# Fitting a minibinder to a BlaI/MecI/CopY family regulator

A tyrosine, with a phenylalanine right beside it, marks a largely helical site that also holds leucines and several arginines. The site belongs to a BlaI/MecI/CopY family transcriptional regulator from Bacillota, and the starting design was a three-helix minibinder of 66 residues.

Target sequence: MPGWKLGQIESQFADIIWDNEPIQSGDLVQLSQEKLSWKKPTTYTVLRKLCQRGLFQNQAGIVTSVISRRDFRALRGQQLLDEYFEGSLVRLIRAITHRRQLSSQEITEIKRLLDKASDNTKKR

Starting binder: DNESSKEPTEDQLLATIARILSKMEARGVTSPKGKRALLEQELEEHPNSMAVRAAADVLFFIVEQQ

Co-folded model of the target and the binder:
């Protein structure tokens, strides 16, 4: 199941939680009003949705994350690689080189990534 | 509140990734910490862009491999 896609507004809301957790839901309502211009029912509706998806939890009015921002970004990045590039880093690199030349530093970094994956060093 | 239905096209995603990579090169950003900081700045400067968010997510994933 593609489970971790957030729309633009949901992403901004999630960032508020990750920046302020643990946070009481009433305080989250106030922050969401200030930063997003959300009304109270909107905040609770979106919070419930994100909790049902397994991203956050609300325990006795205290909101915390189930998955860290860092882990969520990693999962989302892998999902995007799968959706757009068939899960292939090589396809992504090739597509980027069609638009711009890789610098010598970027080539060095790519080699280092391949060496960490136990792949053979890319030949010239 | 509505979930955005507009995802970037592949072309928009690639163009955005290429732009961010060029910014990293122009600023001499080479460390994982510096790259993460630049990606956070991109997200802050473009809070309403699904293309920037998607590009940053891909680049965060790549930086995690370093």
């Amino acid at each position: 199941m593609p489970g971790w896609k957030l729309g633009q507004i949901e992403s901004q809301f999630a960032d508020i939680i990750w920046d302020n957790e643990p946070i009481q839901s009433g305080d989250l309502v106030q922050l969401s009003q200030e930063k997003l211009s959300w009304k109270k029912p909107t905040t609770y509706t979106v919070l419930r949705k994100l909790c049902q998806r397994g991203l956050f939890q609300n325990q006795a009015g205290i909101v915390t994350s189930v998955i860290s921002r860092r882990d969520f970004r990693a999962l989302r990045g892998q999902q995007l690689l799968d959706e757009y590039f068939e899960g292939s880093l090589v396809r992504l690199i090739r597509a980027i080189t069609h638009r711009r030349q890789l610098s010598s530093q970027e080539i060095t970094e790519i080699k280092r990534l391949l060496d960490k994956a136990s792949d053979n060093t890319k030949k010239r | 509140d509505n979930e955005s239905s507009k995802e970037p096209t592949e072309d928009q995603l690639l163009a955005t990734i290429a732009r961010i990579l060029s910014k990293m090169e122009a600023r001499g950003v080479t460390s994982p910490k510096g790259k993460r900081a630049l990606l956070e700045q991109e997200l802050e400067e473009h809070p309403n862009s699904m293309a920037v968010r998607a590009a940053a997510d891909v680049l965060f994933f790549i930086v995690e491999q370093q």

All structures and binding changes here were computed by a model, not observed in an experiment. Each variant was built on the best design so far, called the template, and compared with it. Edited residues always belong to the binder, and the residues they touch belong to the target.

## 1. L13->P and F60->G

L13, in helix 1, rested against target Y84 and F85, while F60, in helix 3, lay against R73. For binding, the pair was predicted to be strongly detrimental. No reliable pose emerged. Proline and glycine both tend to destabilize helices, and each also removed a large contacting side chain, so either could have been responsible.

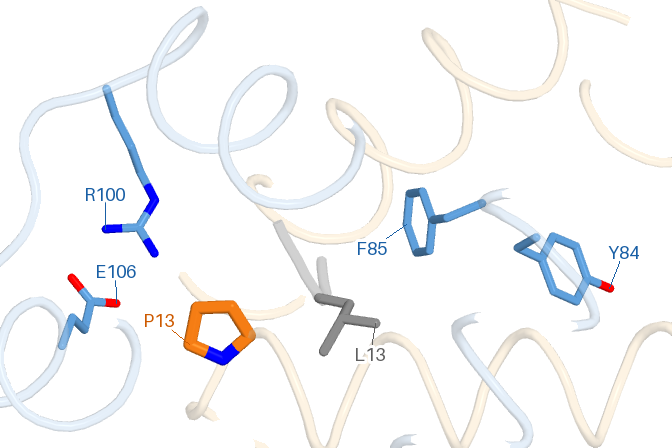
L13->P near Y84, F85, R100 and E106, with the old side chain gray, the new one orange and target residues blue. Dashes in these pictures mark polar contacts in a single prediction; the text goes by what most predictions agree on, which may be fewer bonds.

## 2. E7->Q and E10->K

E7, in the opening loop, formed a salt bridge with target K5 but sat near the like-charged E83. E10, in helix 1, touched Y84. The edits gave a likely better binder in the model, and this became the template. Q7 hydrogen-bonded to K5, plausibly keeping that partner without repelling E83. K10 lay against both Y84 and F85 and hydrogen-bonded to the Y84 backbone. Their separate contributions were unknown.

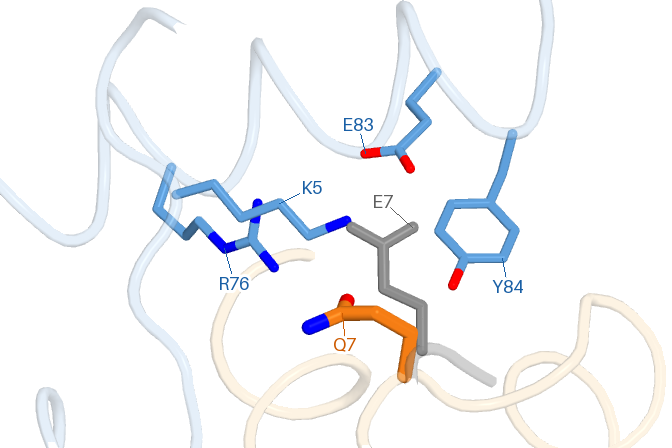
E7->Q with target K5, R76, E83 and Y84.

## 3. R53->Q and Q66->K

R53, in helix 3, touched target S11 and paired with D15. The terminal Q66 had made a backbone hydrogen bond to K116. Per the model, binding moved downward, and the template stayed. Neither new residue held a steady contact, so losing either interaction may have mattered.

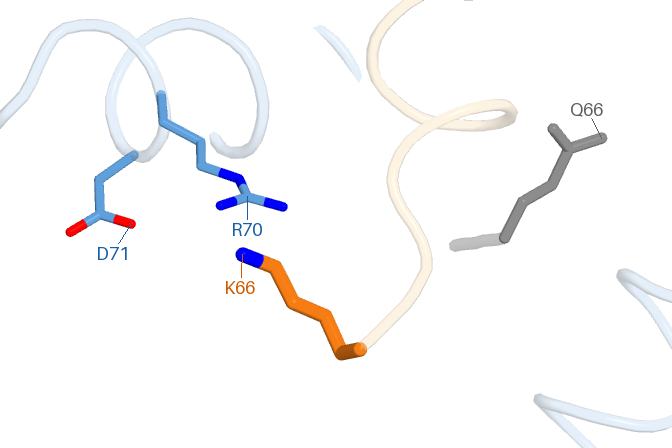
Q66->K with target R70 and D71, the old binder laid onto the new pose.

## 4. T9->H, L21->V, R53->H and A54->I

Loop residue T9 only grazed target Y84, and L21 in helix 1 met I96 and R100. In helix 3, R53 paired with D15 and A54 touched L80. The set was predicted to harm binding severely, leaving no dependable pose. Valine and isoleucine branch close to the backbone and may have fitted these helices poorly, but no edit was isolated.

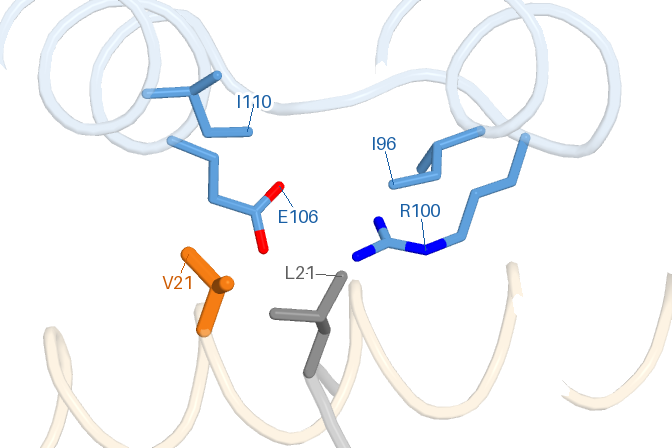
L21->V with target I96, R100, E106 and I110.

## 5. I17->R and R53->E

I17, in helix 1, made a hydrophobic contact with target I96, and R53 bridged to D15. The computed result was a much poorer binder than the template, which the model could not place with confidence. Both edits plausibly misplaced a charge: arginine against nonpolar I96, and glutamate facing acidic D15.

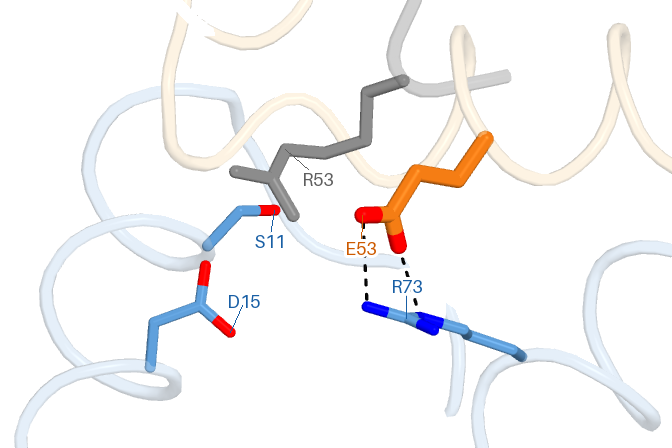
R53->E with target S11, D15 and R73.

## 6. P8->A, E40->K, V58->S and F60->W

The P8 backbone hydrogen-bonded to target Y84, and E40 in helix 2 paired with R73. In helix 3, V58 touched L80 and F60 touched R73. Modelled binding fell steeply, and no pose was trustworthy. Putting a polar serine against L80 was one possible cause, though all four edits remained suspects.

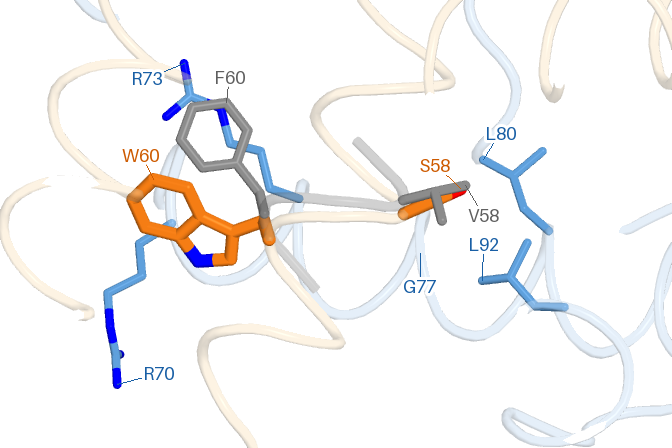
V58->S and F60->W with target R70, R73, G77, L80 and L92.

## 7. L14->V, A54->H, D57->N and F61->M

L14, in helix 1, met target F85 and A95. Along helix 3, A54 touched L80, D57 touched L80 and bridged to R76, and F61 covered A74, G77 and Q78. For binding, the combination was predicted to be beneficial, and it became the template.

V14 kept its neighbours and added R99, while H54 reached Y84 as well as L80. N57 stayed against R76 without the salt bridge, and M61 retained G77 and Q78. Elsewhere, binder A15 met R99 and K10 lost its hydrogen bond. A better overall fit may have outweighed the lost polar interactions.

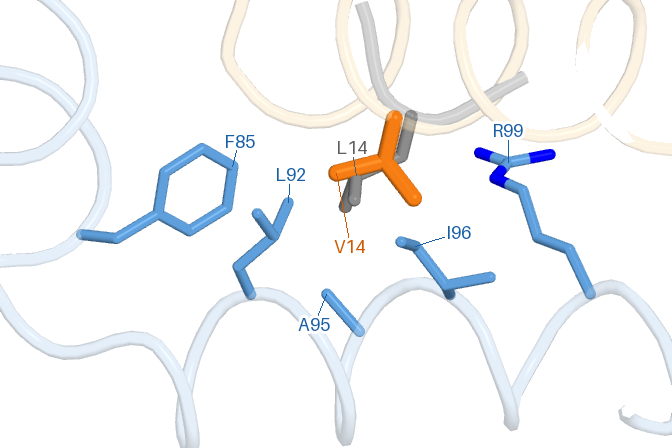
L14->V with target F85, L92, A95, I96 and R99.

## 8. R53->L and Q66->E

In this template, R53 touched target S11 but no longer paired with D15, and Q66 hydrogen-bonded to E109. The edits gave a binder predicted to be on par with the template, which was retained. L53 merely brushed L6, Q8 and S11, and E66 sat near the like-charged E109. With its salt bridge already absent, R53 perhaps had little to lose.

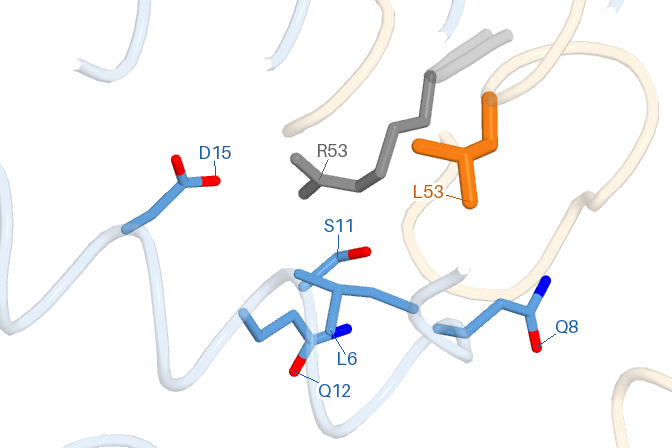
R53->L with target L6, Q8, S11, Q12 and D15.

## 9. L13->I, A18->L, R53->V and E64->S

In helix 1, L13 lay against target Y84 and F85, and A18 against R99 and R100. In helix 3, R53 touched S11 and E64 bridged to R70. Per the model, binding dropped sharply, with no credible pose. Reshaping position 13 or enlarging position 18 could have disturbed the seating of helix 1, but the other edits could not be excluded.

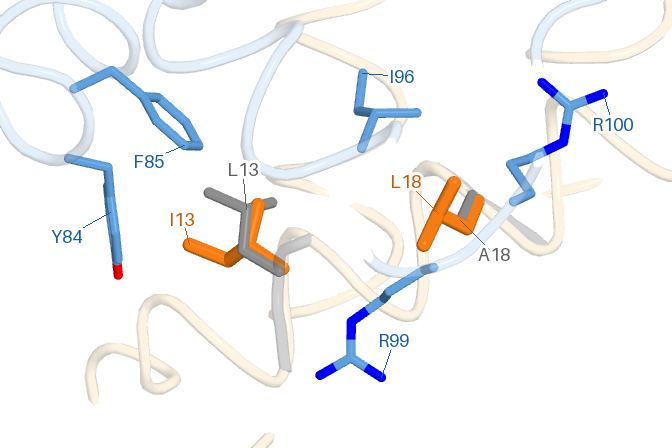
A18->L and L13->I with target Y84, F85, I96, R99 and R100, the variant laid onto the earlier design's pose.

## 10. V14->R and A15->I

V14 nestled among target F85, A95 and R99, and A15 also touched R99. The predicted effect on binding was highly detrimental, and the placement became uncertain. Arginine would bring a long, charged side chain into a mostly nonpolar spot beside another arginine, while isoleucine might add crowding.

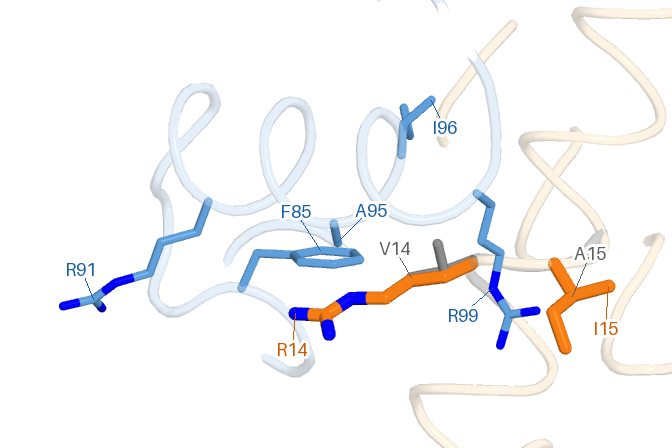
V14->R and A15->I with target F85, R91, A95, I96 and R99, the variant laid onto the earlier design's pose.

## 11. F60->W and M61->Y

F60 leaned on target R73, and M61 on G77 and Q78. The modelled binder was roughly level with the template and did not replace it. W60 spread across R70, R73 and A74 and hydrogen-bonded to the R70 backbone, while Y61 added A74 and L81. Binder L21 lost R100 and Q66 lost E109, perhaps offsetting these gains. Tryptophan alone was therefore unlikely to explain variant 6.

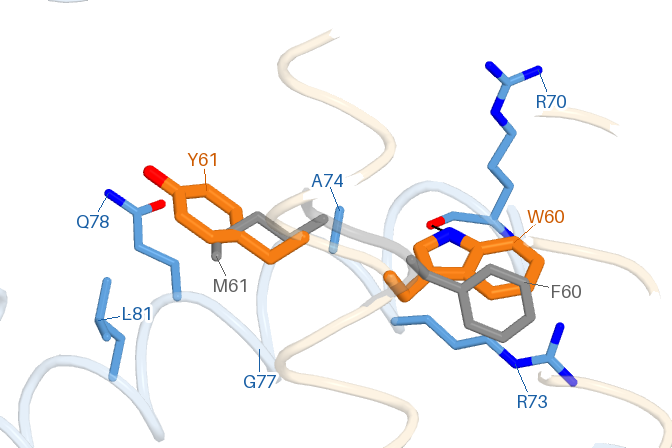
M61->Y and F60->W with target R70, R73, A74, G77, Q78 and L81.

## 12. K35->Y, R36->E, F60->Y and E64->D

In helix 2, K35 paired with target E109 and R36 sat near the like-charged R70. F60 touched R73, and E64 bridged to R70. Computed binding declined, so the edits were dropped. Y60 hydrogen-bonded to R73 and D64 kept its salt bridge, but Y35 and E36 found no steady partner. Binder L21, T30 and Q66 also lost contacts. Losing the link to E109 was a plausible cause.

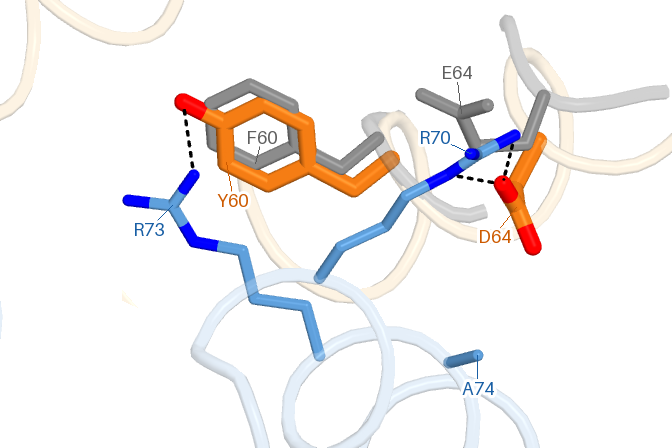
E64->D and F60->Y with target R70, R73 and A74.

## 13. N57->D and M61->F

N57 touched target R76, and M61 met G77 and Q78. Both edits restored starting residues. For binding, the reversal was predicted to be detrimental, and the template stood. D57 regained L80 and the R76 salt bridge, and F61 regained A74, so the contacts did not explain the decline. The comparison did support N57 and M61 as a pair, without separating them.

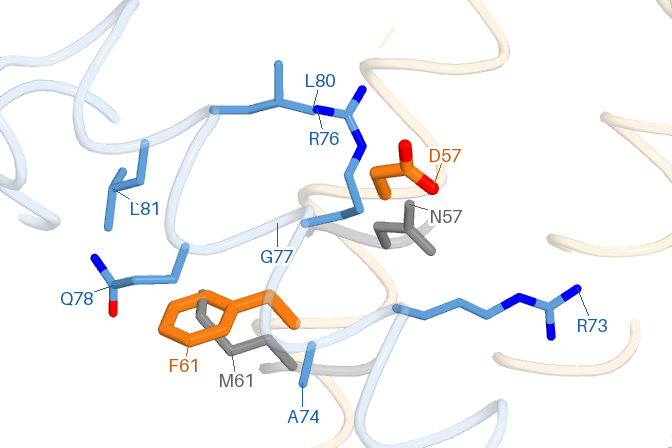
M61->F and N57->D with target R73, A74, R76, G77, Q78, L80 and L81.

## 14. E40->R and E64->R

E40 and E64 formed salt bridges with target R73 and R70, respectively. Reversing both charges gave a binder expected to be comparable to the template, which was kept. R40 scarcely reached R73. R64 lay against R70 and A74, hydrogen-bonded to the R70 backbone and paired with D71. That alternative acidic partner may have compensated for the lost bridges.

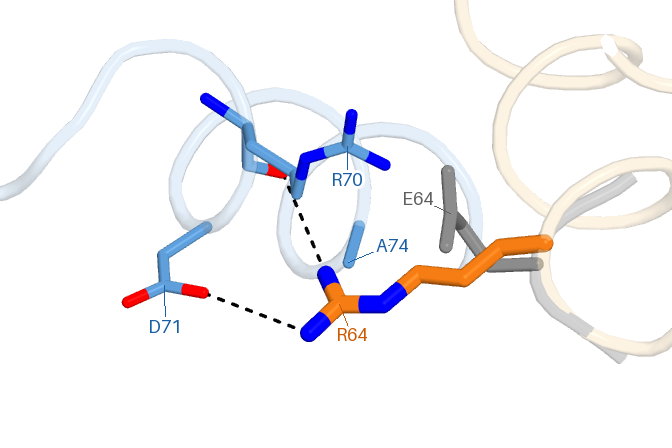
E64->R with target R70, D71 and A74.

## 15. E25->S and M61->Q

E25, in helix 1, paired with target R100 while sitting near acidic E106. M61 lay over G77 and Q78. Per the model, binding moved far downward, and no convincing pose remained. Serine gave up a salt bridge, and glutamine made a hydrophobic contact polar. Either could have loosened the interface.

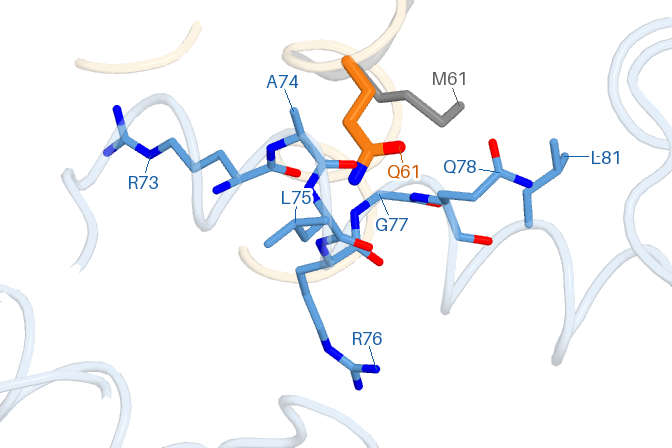
M61->Q with target R73, A74, R76, G77, Q78 and L81, the variant laid onto the earlier design's pose.

## 16. L13->N and N48->Y

L13 rested against target Y84 and F85, and loop residue N48 hydrogen-bonded to Q8. The edits were predicted to be very damaging to binding. The binder adopted a different pose, in which N13 touched target V66 and hydrogen-bonded to its backbone, while Y48 had no lasting contact. A small polar residue probably could not replace leucine against the aromatic pair, though losing N48 may have contributed.

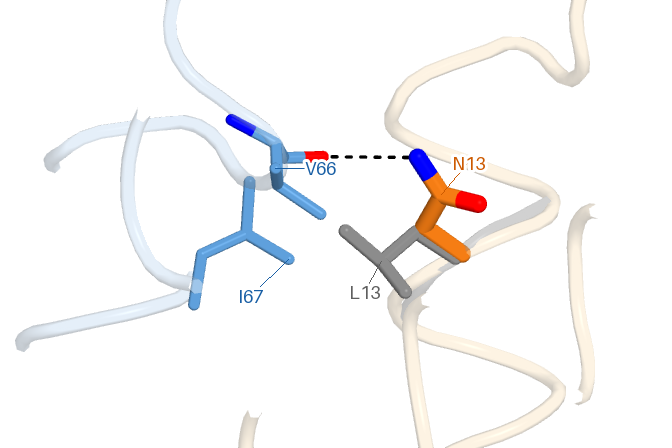
L13->N with target V66 and I67, the old binder laid onto the new pose.

## 17. F60->Y and Q65->L

F60 touched target R73, and Q65, at the end of helix 3, touched L113. The model pointed to a likely better binder, which became the template. Y60 met both R70 and R73, and L65 reached L89 as well as L113. Binder R36 and L43 gained contacts with R70 and R73, respectively, although R53 neared the like-charged R73 and A18 lost R99. Leucine plausibly suited its two leucine neighbours better than glutamine had. Y60 had also appeared in the poorer variant 12, so its own value stayed unclear.

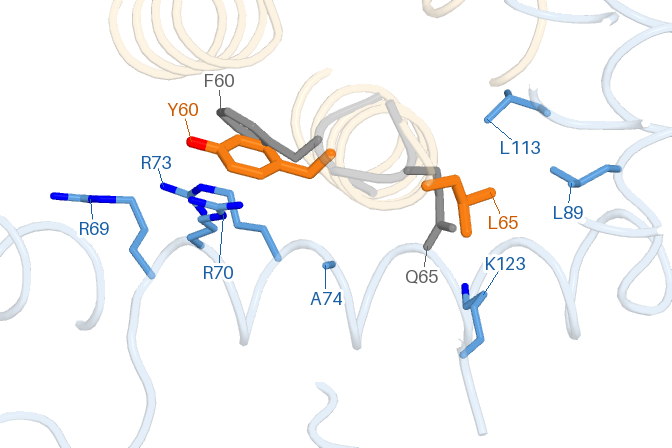
Q65->L and F60->Y with target R69, R70, R73, A74, L89, L113 and K123.

## What the target wants

Variant 17 was the best overall, with a confidently modelled interface and predicted binding far better than that of the starting design. It carried E7->Q, E10->K, L14->V, A54->H, D57->N, F60->Y, F61->M and Q65->L.

Final binder: DNESSKQPTKDQLVATIARILSKMEARGVTSPKGKRALLEQELEEHPNSMAVRHAANVLYMIVELQ

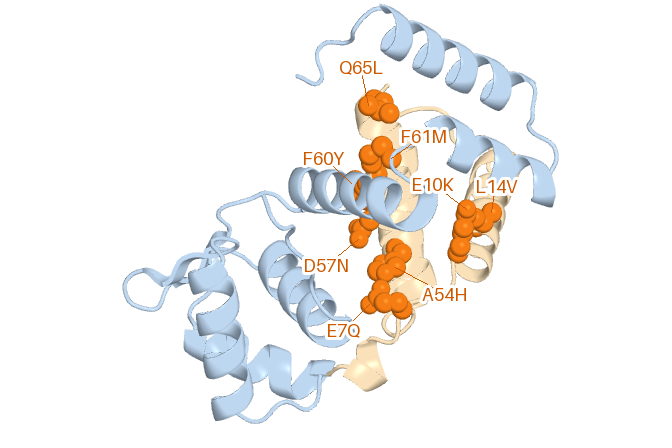
The final complex, with the target pale blue, the binder pale orange and side chains that differ from the start as orange spheres.

Because edits always came in groups, the preferences at single positions are inferences. The predictions favor a nonpolar helix 1 face, with binder L13, V14, I17 and L21 against target Y84, F85, A95 and I96, and small alanines at 15 and 18. They favor Q7 and K10 together just ahead of it.

On helix 3, they favor H54 and V58 against target L80, N57 combined with M61 along R76 to L81, an aromatic residue at 60 against R73, and L65 against L89 and L113. Around the edge, they favor keeping binder E25 paired with target R100, K35 with E109 and N48 with Q8. Positions 40, 53 and 64 appeared more tolerant in some combinations, and extra contacts or salt bridges did not reliably improve predicted binding.

The predictions argue for avoiding proline or glycine in the contacting helices, replacements for L13, arginine at 14 or 17, and serine at 58 or glutamine at 61, where the target seems to prefer hydrophobic side chains.